# Substitutions in a minibinder against an octopus bis(5'-nucleosyl)-tetraphosphatase

The target was bis(5'-nucleosyl)-tetraphosphatase [asymmetrical] from Octopus.

Target sequence: MTAQVAAAGLIVYRRLHSQIEYLLLKHSYGRKHWTPPKGHVDPGEKEFDTALRETYEEAGLDKTQMILDETFHIEIFYPVKDASKRVIYWLSQVKDPNVKVTLSSEHSDFKWCSLKEALDIVEFHNTRDIFNKATAHLEKKSA

Starting binder sequence: MSEEERRRLEEEAIRRLREIAEENVDRFDDFLDIYFEYLADKAYKRGEDPFKPSPPLKALVKVMVLPRKEKVKRLREIAREDLEFLEQYREFLQ

In silico complex, binder last:
């Protein structure tokens, strides 16, 4: 049985002038990679609660500021010989497209990105794919 | 790279790791998650077999499955013993 490391987060979006934009945070460490808010699942914590907690801690957004879609999620799986890592994202829309984002020291910048912009700045291949899936989902709902 | 330069970089990488762990105990696992994703993505782009991971990724996986309290200690030991791990970690920090 292999060990599994789990992280959870929210793909946070806004609708601004009918355009969908995703919240991306620039990590302060390493190559300053861009991802949605996410973090490690603590012992005994539900993954959805992790996603909410990390979004508040990293972006200053609590659940009262968001419309949460618990019926849709995206999973990234990283198999490595004696372990695996899973990242699961739920989708959430900020109620106010002009909401203030407040970063922690773990991130040096944020950006509201169109799909094209998100695909351009996200370096990790698996993380890029989540935005295509989220956009496809959101376009169906708006039809 | 000279042995003196290598030792200096090793000491700096270890010092930075300790600072992160001490400043943000709850965020240390998040830091390791991003480092894992970096190494995994780099391995994917090189076409590596995930079931025969390179030494840096293999070493990190062994650390990530440990209790939180033991992770910093083990990372320091690995950074002192494994040049490839140290080099990849240094690249990650820049």

All structures and binding effects described here were predicted by computer, and none was measured in a laboratory.

## Design 1: Positions 37 and 38

The first design changed glutamate 37 to proline and tyrosine 38 to histidine in the binder's second helix. Glu37 had formed salt bridges with target Lys38 and Lys85 and touched Tyr78 and Phe124, while Tyr38 lay against target Arg31 and Phe124.

Predicted affinity decreased sharply, and no reliable complex emerged. Proline disrupts helical hydrogen bonding, making it a plausible cause, but the histidine was not tested separately. The starting design remained the running best.

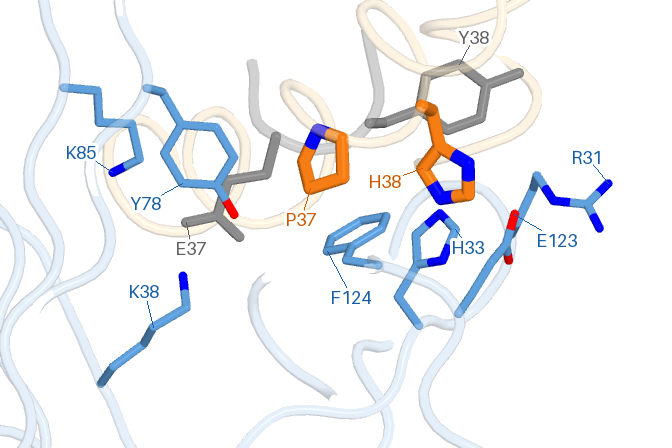
Glutamate 37 to proline and tyrosine 38 to histidine near target Lys38, Lys85 and Phe124, with old side chains gray, new ones orange and target residues blue. Dashes in these pictures mark polar contacts in a single prediction; a bond that most other predictions lack is treated as absent in the text.

## Design 2: Position 34

In the same helix, the substitution was isoleucine 34 to glutamate. Ile34 had rested against target His27 and His33.

This was predicted to impair binding severely and was dropped. The binder could not be placed with confidence, perhaps because a carboxylate is costly to bury where a hydrocarbon side chain had sat.

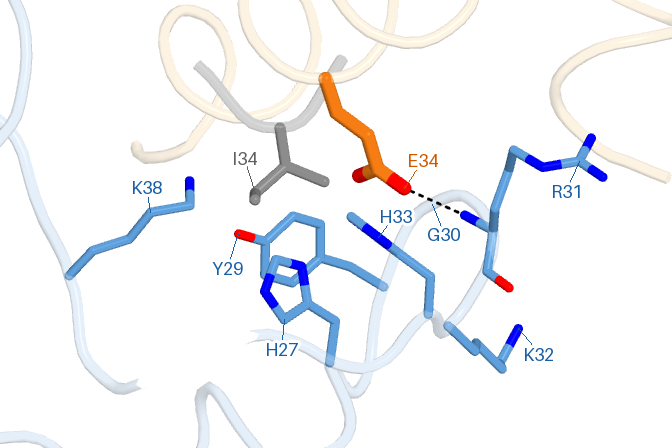
Isoleucine 34 to glutamate, with target His27 and His33.

## Design 3: Positions 61, 62 and 88

This design changed valine 61 to isoleucine and lysine 62 to arginine in the third helix, and glutamine 88 to arginine in the fifth. Only Val61 had made steady contacts, with target Val80 and Ala83.

The combination was predicted to improve binding and became the running best. The binder shifted, and Ile61 reached target Tyr78, Ser84 and Lys85 as well. Arg62 grazed target Val80, Lys81 and Asp82, while Arg88 paired with target Glu123 despite lying near the like-charged Arg31. Fuller packing and the salt bridge may both have helped.

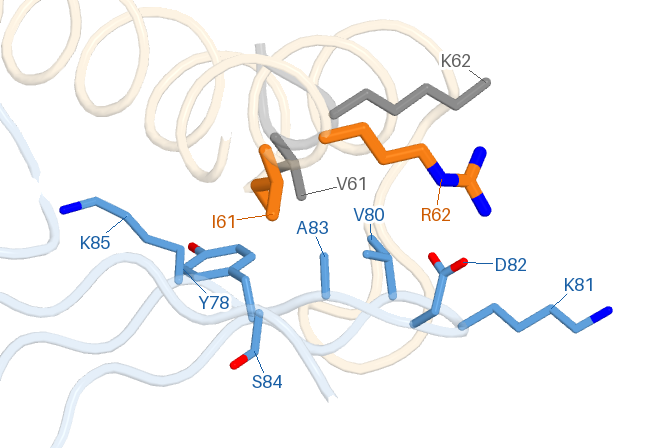
Valine 61 to isoleucine and lysine 62 to arginine, with target Tyr78, Val80, Asp82 and Lys85.

## Design 4: Positions 27 and 32

Two substitutions came in the second helix, arginine 27 to lysine and leucine 32 to glutamate. Arg27 had leaned on target Tyr29, whereas Leu32 had no lasting target contact.

The design scored far below the running best in the predictions, gave no dependable pose and was discarded. Lysine lacks arginine's flat group for lying against a ring, and glutamate might have disturbed the binder's own packing. Either could have been responsible.

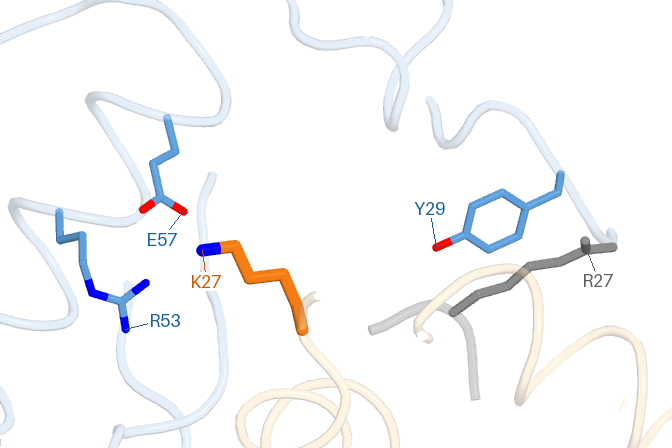
Arginine 27 to lysine, with target Tyr29, Arg53 and Glu57.

## Design 5: Positions 27, 88 and 92

The substitutions were arginine 27 to glycine, arginine 88 to alanine and phenylalanine 92 to leucine. Arg27 had touched target Tyr29, Arg88 had contacted target Glu123 and Arg31, and Phe92 had covered target Tyr29 and Gly30 from the fifth helix.

Together they were predicted to diminish binding, and none was kept. Gly27 scarcely reached Tyr29, Ala88 lost the salt bridge, and Leu92 met target His33 and hydrogen-bonded backbone to backbone with Gly30. Reduced cover of Tyr29 may have contributed.

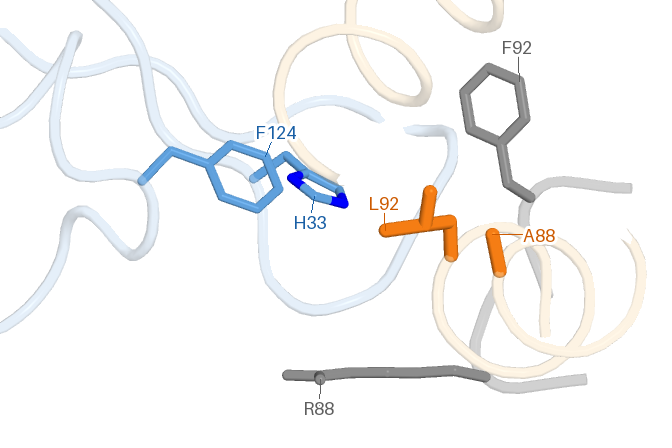
Phenylalanine 92 to leucine and arginine 88 to alanine, with target His33 and Phe124.

## Design 6: Position 34

The single substitution was isoleucine 34 to leucine. In the running best, Ile34 lay against His33 in a target loop.

Predicted affinity decreased steeply, so isoleucine stayed. Leu34 still touched His33, and binder Glu37 and Tyr38 gained contacts, but binder Ala40 and Pro50 lost target Tyr78. These changes did not clearly explain so large an effect.

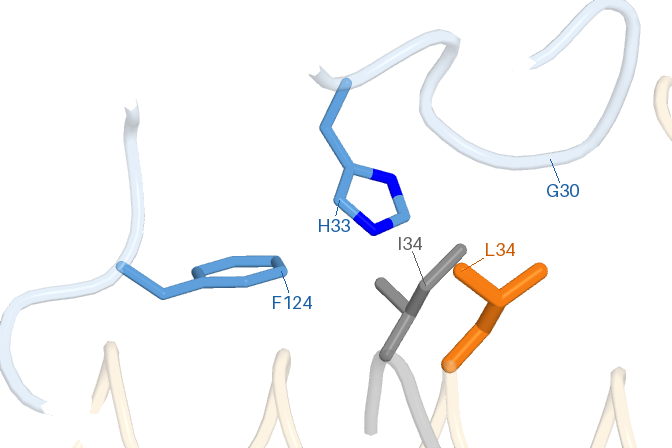
Isoleucine 34 to leucine, with target Gly30, His33 and Phe124.

## Design 7: Position 89

In the fifth helix, the design changed tyrosine 89 to leucine. Tyr89 had formed a hydrogen bond with target Glu123.

Binding was predicted to improve, making this the running best. Leu89 had no steady target contact, although binder Asn24 gained a hydrogen bond to target Tyr29 and binder Asp26 touched target Glu106. Any benefit was probably indirect, and the old hydrogen bond appeared dispensable.

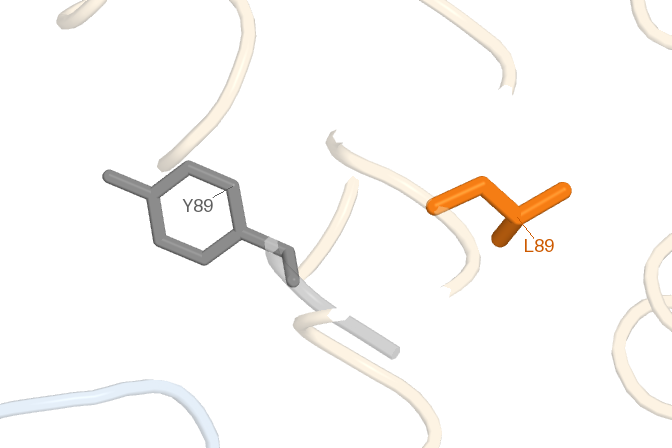
Tyrosine 89 to leucine, with no target residue near enough to draw.

## Design 8: Positions 27 and 37

This design combined arginine 27 to leucine with glutamate 37 to tryptophan. Arg27 had touched target Tyr29, and Glu37 now lay against target Phe124 and hydrogen-bonded to Asn126.

The pair scored below the running best in predicted binding and was set aside. Leu27 kept Tyr29, and Trp37 spread across target Ile76, Val87, Phe124 and Asn126. However, the hydrogen bond to Asn126 vanished, as did those from binder Asn24 and Asp33 to target Tyr29 and His40. Added bulk apparently did not make up for these losses.

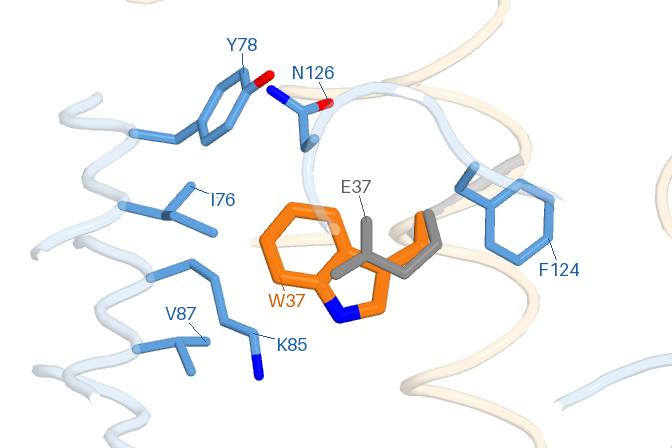
Glutamate 37 to tryptophan, with target Ile76, Val87, Phe124 and Asn126.

## Design 9: Position 33

The substitution aspartate 33 to glutamate lengthened a second-helix side chain by one carbon. Asp33 had a hydrogen bond to target His40 and a salt bridge to Lys85, both on strands.

Predicted affinity decreased, and aspartate was retained. Glu33 kept both interactions and added a salt bridge with target Lys38. Other contacts were traded, with binder Asn24, Asp26 and Asp29 losing theirs while Asp30 and Glu37 gained some. The longer side chain may have seated the helix less well.

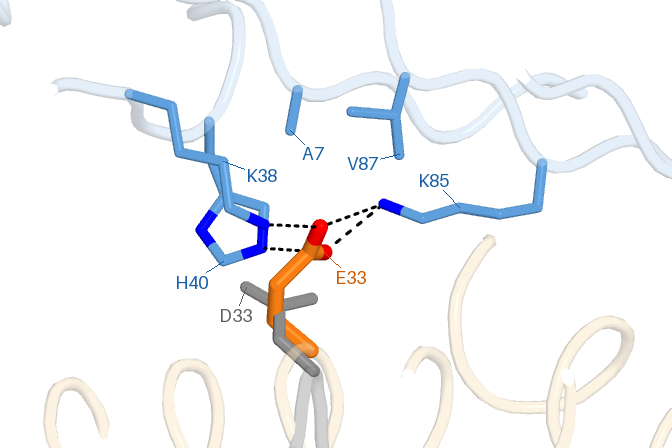
Aspartate 33 to glutamate, with target Lys38, His40 and Lys85.

## Design 10: Positions 26 and 34

Here aspartate 26 to lysine accompanied isoleucine 34 to leucine, both in the second helix. Asp26 had sat against the like-charged target Glu106, and Ile34 against target His33.

The pair was predicted to boost binding and became the running best. Lys26 formed salt bridges with target Glu54, Glu58 and Glu106, while Leu34 touched target His33 and Phe124. Turning repulsion into attraction was the likeliest explanation, since Leu34 alone had fared badly in design 6. That background still had Tyr89, however, so leucine's effect here remained uncertain.

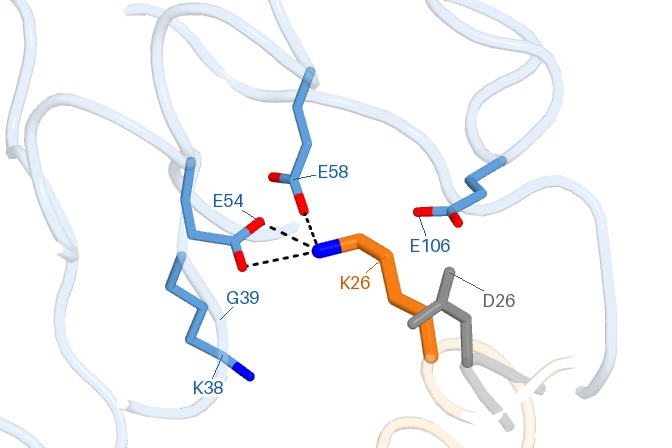
Aspartate 26 to lysine, with target Glu54, Glu58 and Glu106.

## Design 11: Positions 33, 37 and 38

The second helix received aspartate 33 to glutamate, glutamate 37 to valine and tyrosine 38 to tryptophan. Asp33 had engaged target Lys38, His40 and Lys85. Glu37 and Tyr38 had both touched target Phe124, with Glu37 also bonded to Asn126.

These substitutions were predicted to impair binding and were not adopted. The salt bridges and Phe124 contacts survived, but Glu33 lost His40 and Val37 lost Asn126. Those missing hydrogen bonds may have outweighed new contacts made by binder Asp41.

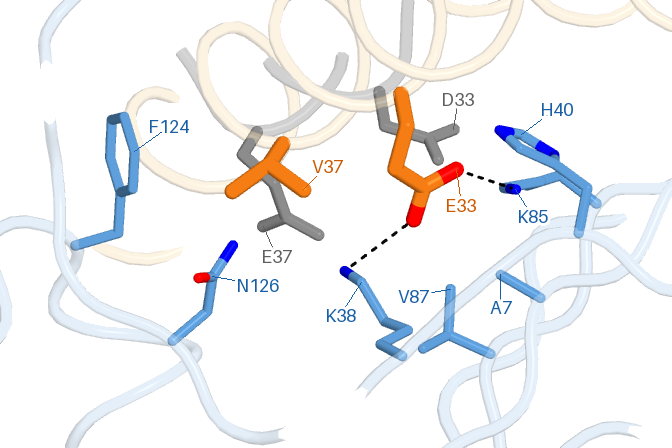
Aspartate 33 to glutamate and glutamate 37 to valine, with target Lys38, His40, Lys85, Phe124 and Asn126.

## Design 12: Positions 26, 62 and 92

This design changed lysine 26 to aspartate, arginine 62 to glutamate and phenylalanine 92 to leucine. Lys26 had paired with target Glu54, Glu58 and Glu106. Arg62 had brushed target Val80, Lys81 and Asp82, and Phe92 had covered target Tyr29 and Gly30.

A large decrease in predicted affinity left the running best unchanged. In a shifted pose, Asp26 lay near target Asp42, Glu62 made no steady contact, and Leu92 touched target His33. Placing negative charges near acidic target residues probably contributed.

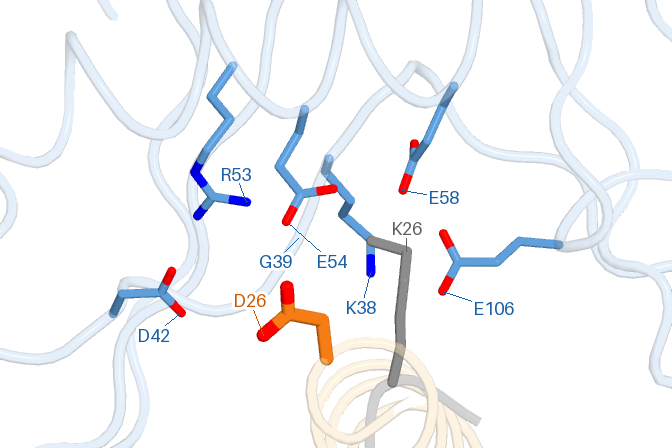
Lysine 26 to aspartate, with target Asp42, Glu54, Glu58 and Glu106.

## Design 13: Positions 36, 50 and 88

The substitutions were phenylalanine 36 to arginine, proline 50 to lysine and arginine 88 to tyrosine. Phe36, in the second helix, had lain against target Tyr78 and Lys85. Pro50 had touched Tyr78 from a loop, and Arg88 now merely sat near target Arg31.

The design was predicted to diminish binding greatly, yielded no trustworthy complex and was abandoned. Two nonpolar partners of Tyr78 had become charged, one beside the positive Lys85, which offered a plausible reason.

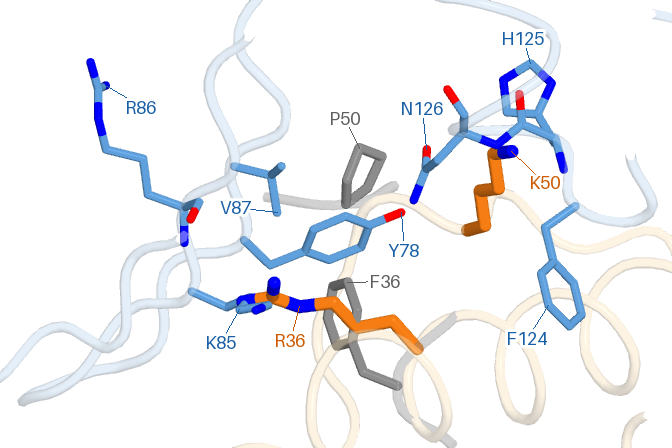
Phenylalanine 36 to arginine and proline 50 to lysine, with target Tyr78 and Lys85.

## Design 14: Positions 33, 64 and 92

This design changed aspartate 33 to phenylalanine, methionine 64 to glutamine and phenylalanine 92 to lysine. Asp33 had engaged target Lys38, His40 and Lys85. Met64, in the third helix, had touched target Val5 and Lys85, and Phe92 had covered target Tyr29 and Gly30.

It scored far below the running best in the predictions and was not kept. No convincing pose was found. Losing either the salt bridges or the nonpolar contacts could have accounted for this.

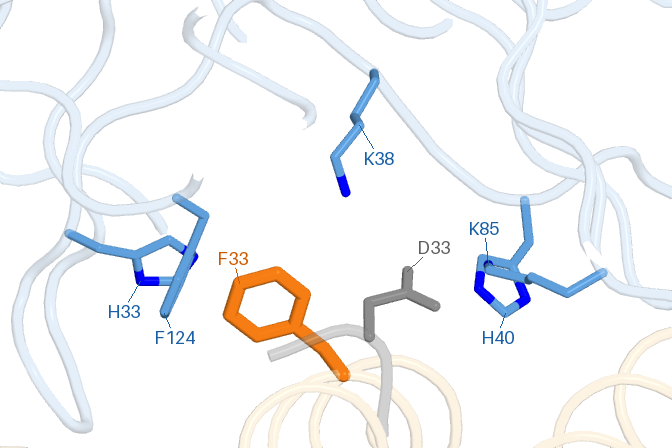
Aspartate 33 to phenylalanine, with target Lys38, His40 and Lys85.

## Design 15: Positions 26 and 92

Lysine 26 to aspartate and phenylalanine 92 to leucine were tried with Arg62 in place. Lys26 had bridged to target Glu54, Glu58 and Glu106, and Phe92 had rested on target Tyr29 and Gly30.

Predicted affinity decreased, and both substitutions were dropped. Asp26 faced the like-charged Glu106, Leu92 moved to target Arg31, and binder Glu91 lost its salt bridge with that arginine. The decrease was smaller than in design 12, which differed only by Glu62. That suggested glutamate carried its own cost there, perhaps through repulsion from target Asp82.

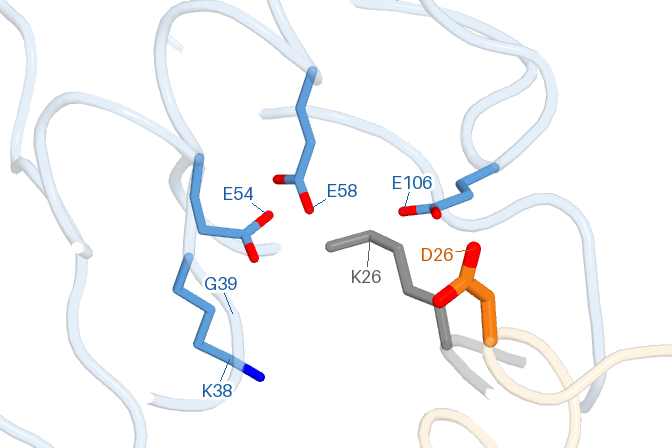
Lysine 26 to aspartate, with target Glu54, Glu58 and Glu106.

## Design 16: Positions 58 and 92

The design paired lysine 58 to serine, in the third helix, with phenylalanine 92 to tyrosine. Lys58 had leaned on target Val80. Phe92 had covered target Tyr29 and Gly30, with a backbone hydrogen bond to the glycine.

This pair was predicted to improve binding and became the running best. Ser58 only grazed Val80, and Tyr92 kept both packing partners without the backbone bond. The contacts did not explain the gain, and neither substitution could be credited alone.

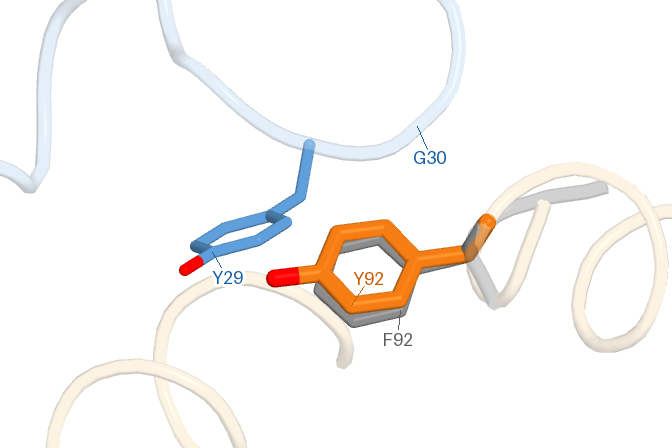
Phenylalanine 92 to tyrosine, with target Tyr29 and Gly30.

## Design 17: Positions 27 and 37

The substitutions were arginine 27 to alanine and glutamate 37 to arginine. Arg27 had lain against target Tyr29, while Glu37 had touched target Phe124 and hydrogen-bonded to Asn126.

They were predicted to impair binding heavily and were discarded, with no reliable placement of the binder. Alanine offered little surface to Tyr29, and arginine may have been repelled by target Lys38 and Lys85.

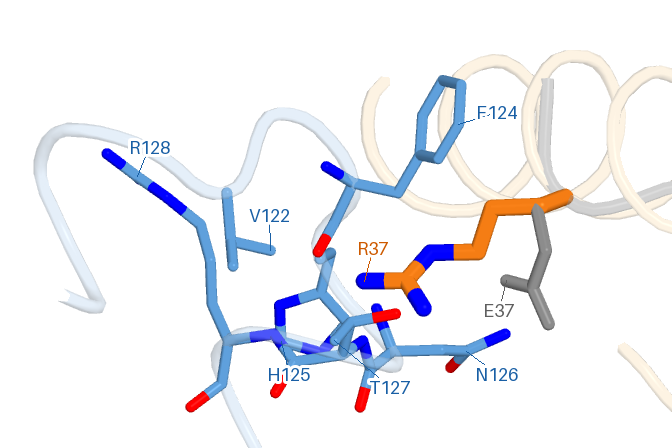
Glutamate 37 to arginine, with target Phe124, His125 and Asn126.

## Design 18: Positions 44 and 50

This design changed tyrosine 44 to glutamine and proline 50 to tyrosine. Tyr44, in the second helix, had rested against target His125, and Pro50 against target Tyr78.

Predicted affinity decreased sharply, so the running best stood. The complex could not be modelled confidently. Glutamine removed a ring from beside His125, and losing proline may have loosened the binder's loop, but the two effects could not be separated.

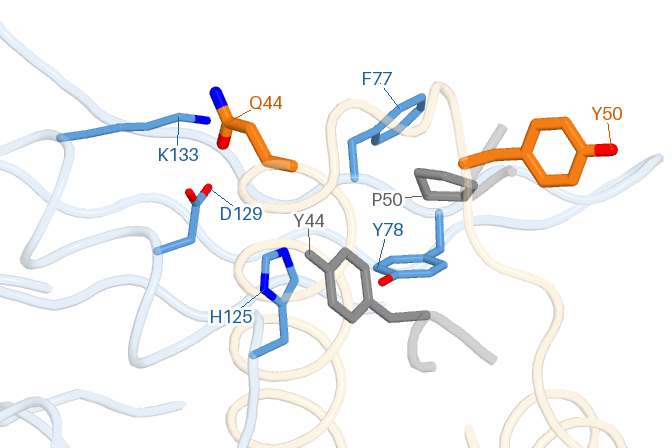
Proline 50 to tyrosine and tyrosine 44 to glutamine, with target Tyr78 and His125.

## What the target wants from a binder

Design 16 was the overall best, with a confidently modelled interface and predicted binding far better than the start. It carried Lys26, Leu34, Ser58, Ile61, Arg62, Arg88, Leu89 and Tyr92.

Final binder sequence: MSEEERRRLEEEAIRRLREIAEENVKRFDDFLDLYFEYLADKAYKRGEDPFKPSPPLSALIRVMVLPRKEKVKRLREIAREDLEFLERLREYLQ

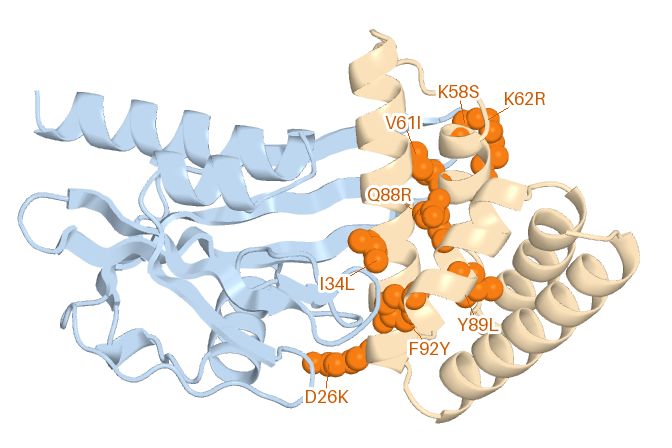
The final complex, with the target pale blue, the binder pale orange and side chains that differ from the start as orange spheres.

The predictions favored nonpolar cover for the target strands around Tyr78, Val80 and Ala83, supplied by binder Phe36, Ala40, Pro50, Pro53, Leu57, Ile61 and Val65. Binder Leu34 and Tyr38 lay against target Phe124, and binder Tyr44 against His125. Target Tyr29 appeared best served by binder Arg27 and an aromatic ring at position 92.

They also favored matched charges. In the final model, binder Lys26 paired with target Glu57 and Glu106, and binder Arg62 with target Asp82. The short binder Asp33 engaged target His40 and Lys85, while binder Glu37 hydrogen-bonded to target Asn126.

The predictions argued against acidic residues at binder positions 26, 34 and 62, and against lengthening Asp33. Every design that replaced binder Arg27, Glu37 or Pro50 also fared worse, though always with other substitutions present. Extra contacts alone did not reliably raise predicted affinity, and the results with leucine at position 34 suggested judging each substitution together with the rest of its design.